# Fitting a helical minibinder to archaeal Rpo5

This site on Rpo5, a subunit of archaeal DNA-directed RNA polymerase, posed a mixed chemical problem. Aromatic and aliphatic side chains lay among lysines, arginines and exposed backbone, so a binder had to cover nonpolar surface without stranding polar groups away from water.

Target sequence: MKKGKVSIHEHGLVPRHEIMEGGEVKELLEKYKIKKEQLPKIKSSDPVIKEIKAVMGDVVKIKRRSRTAGKFISYRLVIE

Starting minibinder, 83 residues: GPSEEMIEGMLLQDMFMIADFFAKKGMTKGAQDVTLIAQSEESIVDRVRKAVSTVRKLGEKEVMSDPKAAKAFKRMLRFLAQQ

Backbone model:
Amino acid sequence: MKKGKVSIHEHGLVPRHEIMEGGEVKELLEKYKIKKEQLPKIKSSDPVIKEIKAVMGDVVKIKRRSRTAGKFISYRLVIE
Amino acid sequence: GPSEEMIEGMLLQDMFMIADFFAKKGMTKGAQDVTLIAQSEESIVDRVRKAVSTVRKLGEKEVMSDPKAAKAFKRMLRFLAQQ
């Protein structure tokens, strides 16, 4: 079956989504004393999650495309 | 004026400055609450209101005693005053 999909990242309109390494996740959670399950959620069926091949239980960081010093990283837990 | 995205980014960074301050001071509830507020999917106005309320409830004196945390808190207050 031919895939006619275009990479979401290639359009430049979607913020970058990256899978966090387990050590990085641990550091985030420990620094702020939060649990992974308290993060906002994103479904494994989301097209961006499928494209980066993240799976349930991964934490994805979402980087704003900002040209200024006001950078902020959002974190989301991949769920079913 | 600066874009809404720039203003939002600055305010969210201010919230993380305060969360980091609370974490470094061992003020666990403040660190948890401000971090989760900043990460939530609410409007920036609602997130800033909640973050300011949290600081006032949990550690305003501590925040105001630290120059960097105080600057972040004051910027959030100025933003709300303009709403």

Structures and effects on binding alike were judgments from a predictive model, and none was measured. Each step was compared with the working design, the best variant up to that point.

## Helix 2 and the adjoining loop

The first step, E41S, made the modelled interaction much weaker. In the loop after binder helix 2, the glutamate had rested against target P40, whereas serine kept no consistent contact. It was probably too short to reach the target.

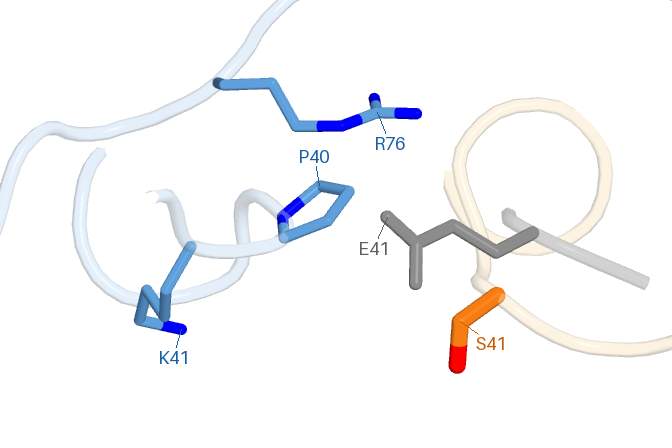
E41S is shown with the old side chain in gray, the new one in orange, and target P40, K41 and R76 in blue. In every panel, a dashed line is a polar contact in that particular model; the text goes by what most predictions agree on, which may be fewer bonds.

T35F, in helix 2, improved predicted binding and entered the working design. Threonine had touched only target Y32, while phenylalanine also reached L28, I34 and Y75. The ring appeared to cover a hydrophobic patch that the small, polar side chain had left largely open.

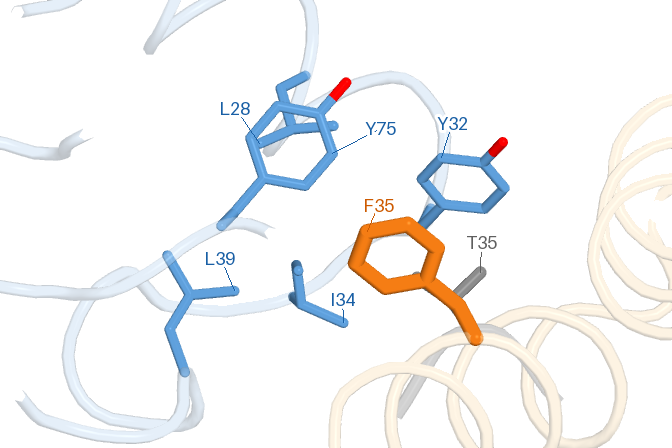
T35F is shown among target L28, Y32, I34, L39 and Y75.

Next door, L36E was computed to be strongly unfavorable. Leucine had lain against target I34 and Q38, and glutamate offered only a hydrogen bond to Q38. Despite some new packing elsewhere, hydrogen bonds from binder D20 to target Y32 and from the binder's Q39 backbone to target R76 disappeared. A carboxylate was presumably poor cover for I34.

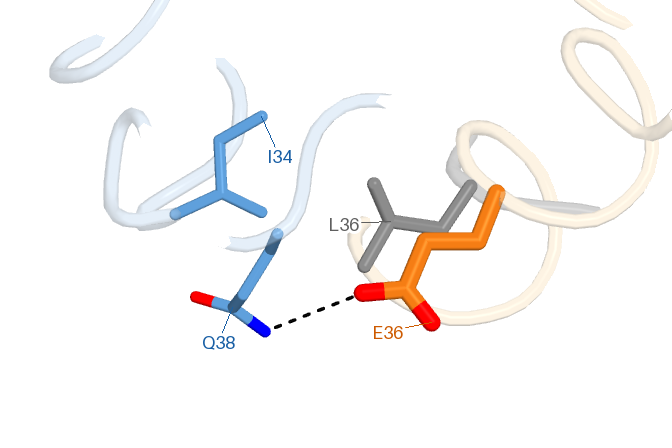
L36E is shown beside target I34 and Q38.

## Helix 1 and the target's R64–F72 segment

With G9L, the modelled interaction got stronger, and the mutation was kept. Glycine in helix 1 had only grazed target F72. Leucine reached target R64, S66 and A69, and binder E8 gained a salt bridge to R64. Added packing and leucine's greater helix propensity may both have contributed.

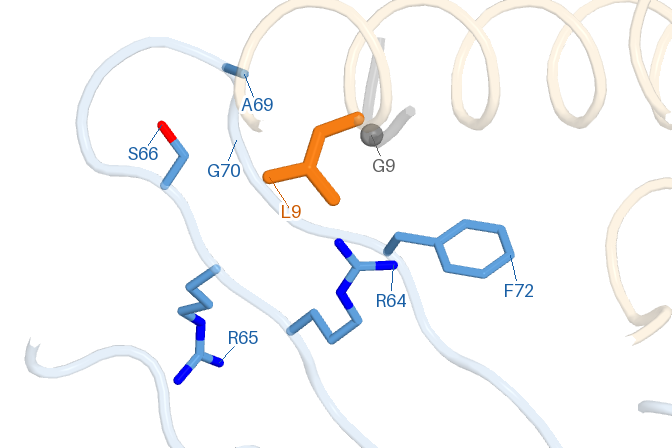
G9L is shown with target R64, R65, S66, A69, G70 and F72.

L12R, a turn further along, sharply reduced predicted binding. Arginine preserved leucine's contact with target F72 but brought a positive charge close to target R64, suggesting repulsion. The E8 salt bridge was lost, as were binder M6's contact with target A69 and binder Q39's hydrogen bond to the target's I73 backbone.

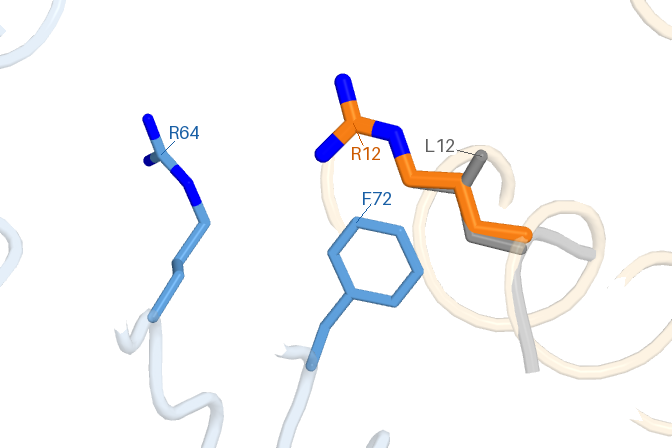
L12R is shown next to target R64 and F72.

E8A/Q13R/E41G was predicted to be very damaging. At binder position 13, arginine retained glutamine's hydrogen bonds to the backbone of target A69 and K71 and added packing against A69 and G70. However, A8 could not pair with target R64, G41 lost the salt bridge that E41 by then made with target R76, and binder L9 left target S66. The missing glutamates were plausible causes, though the three effects could not be separated.

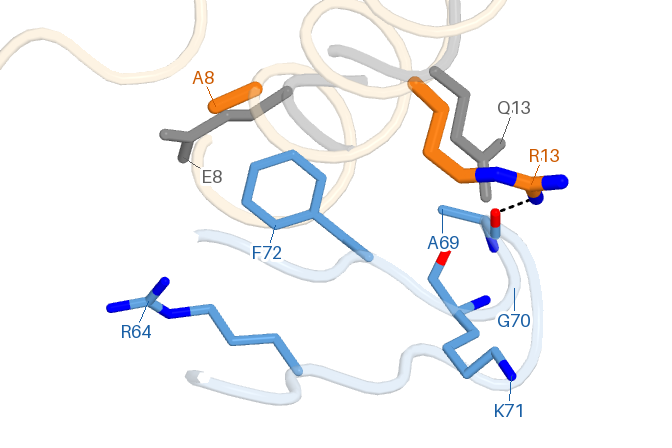
Q13R and E8A are shown with target R64, A69, G70, K71 and F72.

## The target's helix and the binder's helix 3

A19W left predicted binding essentially unchanged and was not kept. Alanine in helix 1 already touched target Y32, and tryptophan extended that contact to K31. The gain may have been offset, since binder D20 lost its salt bridge to K31, and binder M6 and F16 lost contact with target A69 and F72, respectively.

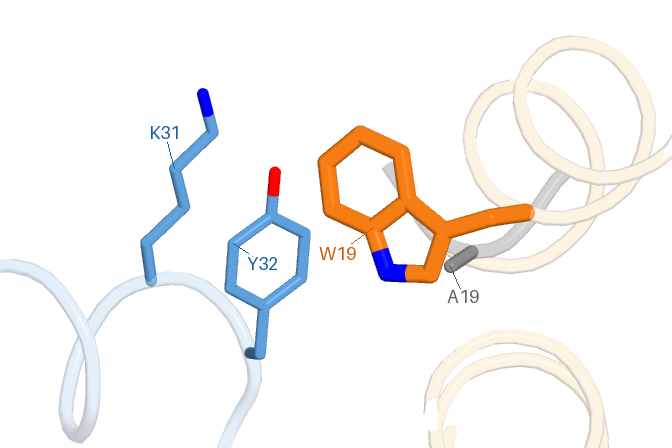
A19W is shown against target K31 and Y32.

D20L made the design far less likely to bind, by the model. This helix 1 aspartate had paired with target K31 while both hydrogen bonding to and resting against Y32. Leucine merely leaned on K31, and a new contact between binder L9 and target F72 did not compensate. This edge of the hydrophobic patch seemed to need a polar partner.

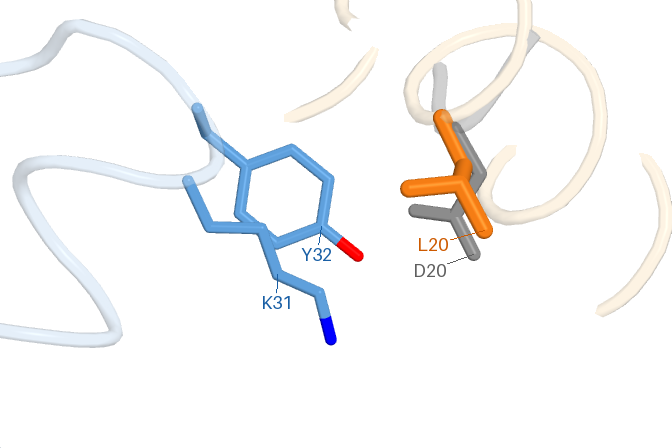
D20L is shown with target K31 and Y32.

A51V, in helix 3, was predicted to be tolerated, without advantage. Neither alanine nor valine made a lasting contact with the target, which fitted the neutral result, and the working design retained alanine.

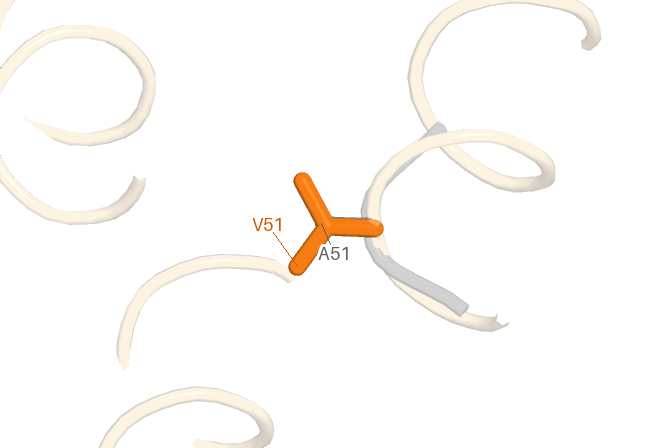
A51V is shown with no target residue near enough to draw.

## The target's strands and the loop between them

The modelled interaction became much weaker with L12R/F16I/Q39A. Binder Q39, in helix 2, had hydrogen bonded to the backbone of target I73 and Y75, made a backbone hydrogen bond to R76, and packed against P40, S74 and Y75. Alanine kept only the P40 contact. In helix 1, R12 still touched target F72, but I16 gave up that ring and only brushed Y32. The E8 salt bridge and binder Q13's bond to target A69 also went. Because L12R alone had been very unfavorable, the cost of the other mutations remained uncertain.

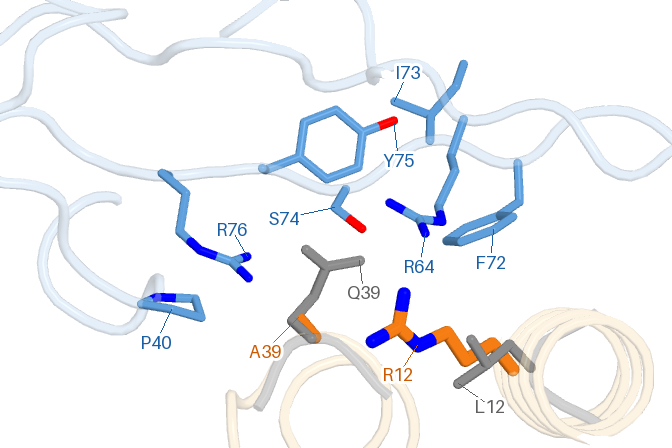
Q39A and L12R are shown with target P40, R64 and F72 through R76.

Q39I on its own reduced predicted binding. Isoleucine retained contact with target P40 and Y75 and the backbone bond to R76, but had no amide to offer the backbone of I73 and Y75. Binder E8 and L9 also disengaged from target R64, although L9 picked up F72. Nonpolar packing apparently could not replace hydrogen bonding along this strand.

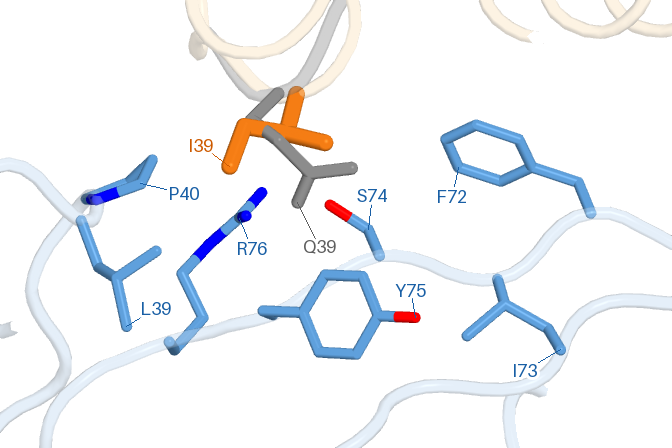
Q39I is shown beside target L39, P40 and F72 through R76.

M6E/L9I/F16T was computed to be favorable, and all three helix 1 mutations were carried forward. Where methionine had packed against target T68, E6 hydrogen bonded to it, still touching A69. I9 kept target S66 and A69 and exchanged R64 for R65 and K71. T16 only skimmed target Y32 and F72, giving up phenylalanine's packing on the latter, and binder R47 came near the like-charged target R64. A better fit to the loop may have outweighed these apparent costs, but no single mutation could be credited.

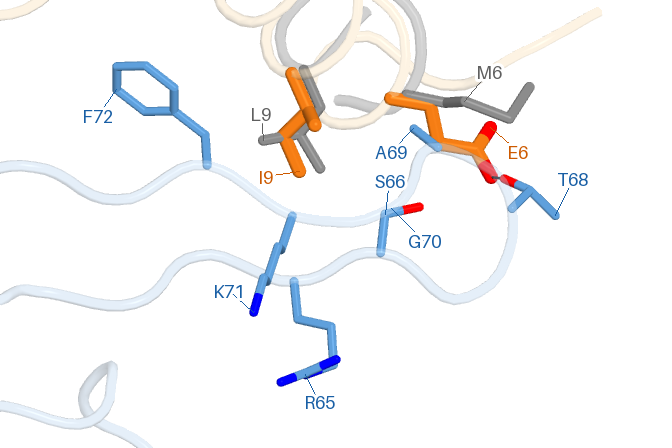
L9I and M6E are shown with target R65, S66 and T68 through F72.

Repeated in this working design, L12R was predicted to be damaging, though less severely than before. Arginine again kept the F72 contact while sitting near target R64. Binder R47 no longer approached R64, but the E8 salt bridge broke and binder Q39 lost its packing against target Y75. Charge repulsion remained the likely explanation.

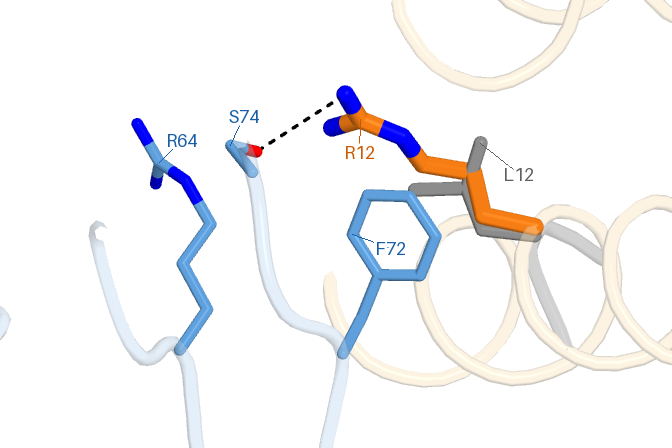
L12R is shown with target R64, F72 and S74.

With the opposite charge, L12E, predicted binding was about the same, so leucine stayed. Glutamate maintained contact with target F72 and formed a salt bridge with R64, while binder I9 shifted from target S66 to R64. The ion pair may only have repaid the cost of partly burying a charge.

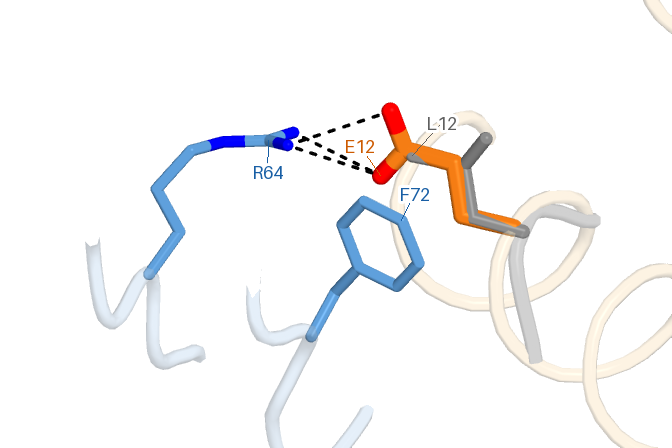
L12E is shown beside target R64 and F72.

## Helix 2 and its surroundings

D33S/S40G/D46A was computed to be neutral and was not adopted. Binder positions 33, in helix 2, and 46, in helix 3, had no persistent target contact before or after. In the loop, serine had lightly touched target P40 and R76, and glycine still grazed P40, so little changed at the interface.

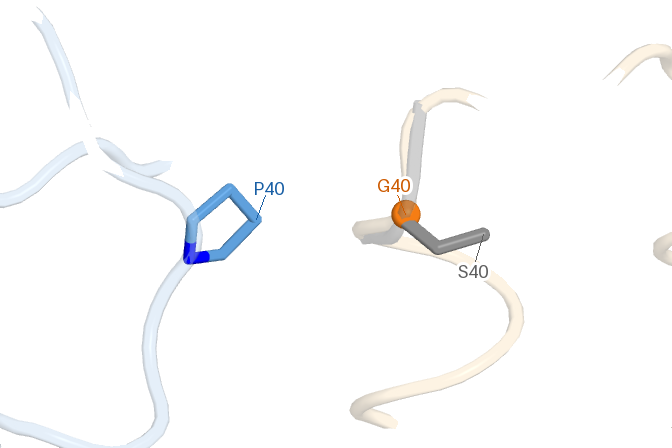
S40G is shown near target P40.

F35W/L36I/Q39Y greatly reduced predicted binding. W35 kept phenylalanine's partners and added target L39, and I36 still covered target I34 and Q38. Y39 lay against target S74 and Y75 but lost the P40 contact and the strand hydrogen bonds. The E8 salt bridge and binder I9's contact with target K71 vanished too. Losing glutamine probably contributed, as Q39I suggested, though the other mutations could have shared the blame.

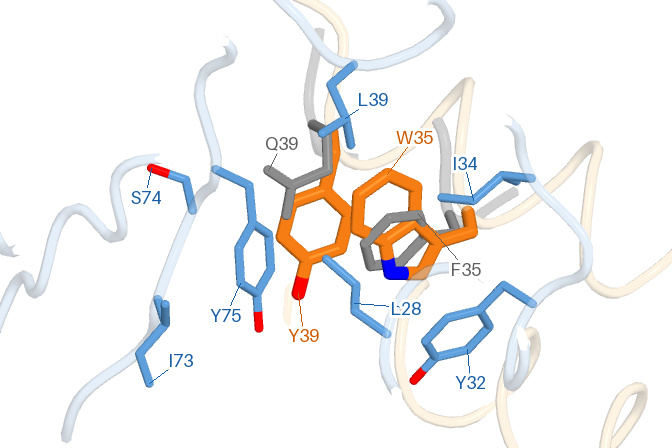
F35W and Q39Y are shown with target L28, Y32, I34, L39 and I73 through Y75.

E41W was predicted to be tolerated but no better, leaving the working design unchanged. Tryptophan replaced the salt bridge to target R76 with packing against that residue and a hydrogen bond to the backbone of target K41. Taken with E41S, this suggested that reach mattered more than charge at this loop position.

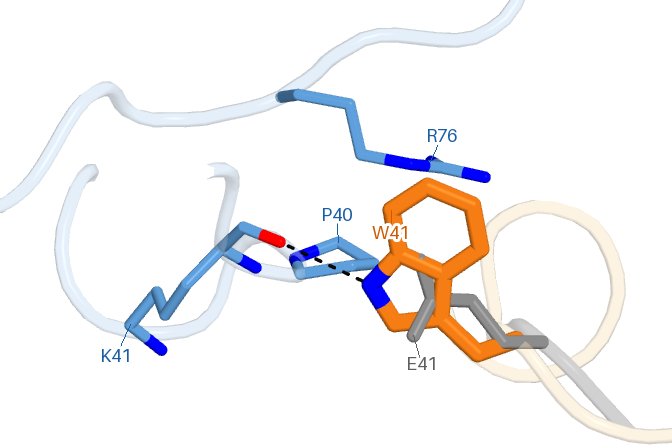
E41W is shown with target P40, K41 and R76.

## The interface as a whole

The best design differed from the start by M6E/G9I/F16T/T35F. By the model it was far more likely to bind, and its interface was predicted with confidence.

Final sequence: GPSEEEIEIMLLQDMTMIADFFAKKGMTKGAQDVFLIAQSEESIVDRVRKAVSTVRKLGEKEVMSDPKAAKAFKRMLRFLAQQ

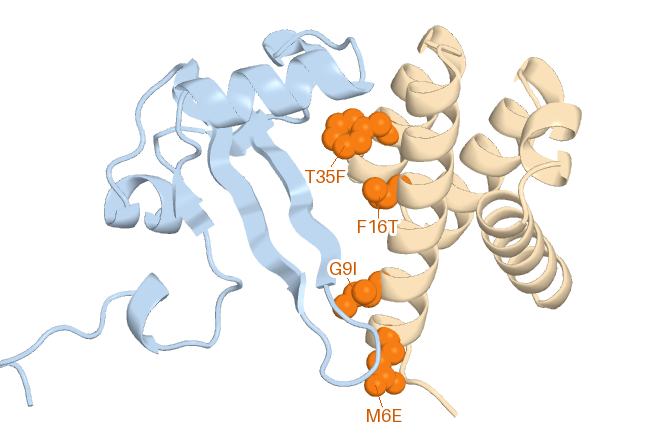
The final complex is shown with the target in pale blue, the binder in pale orange, and side chains that differ from the start as orange spheres.

On binder helix 2, the predictions favored hydrophobic side chains over the patch around target I34, with phenylalanine at 35 and leucine at 36. Polar binder residues flanked them: D20 for target K31 and Y32, and Q39 for the strand backbone. Binder position 41 did best with a side chain long enough to reach the target, whether glutamate or tryptophan.

On helix 1, they favored an aliphatic residue at 9 against the target loop, best as isoleucine together with E6 and T16, and either leucine or glutamate at 12 against target F72. They argued against a positive charge at 12 beside target R64, a carboxylate at 36, a small residue at 41, and nonpolar replacements at 20 or 39. Extra bulk at 19 and the mutations away from the interface brought no predicted gain.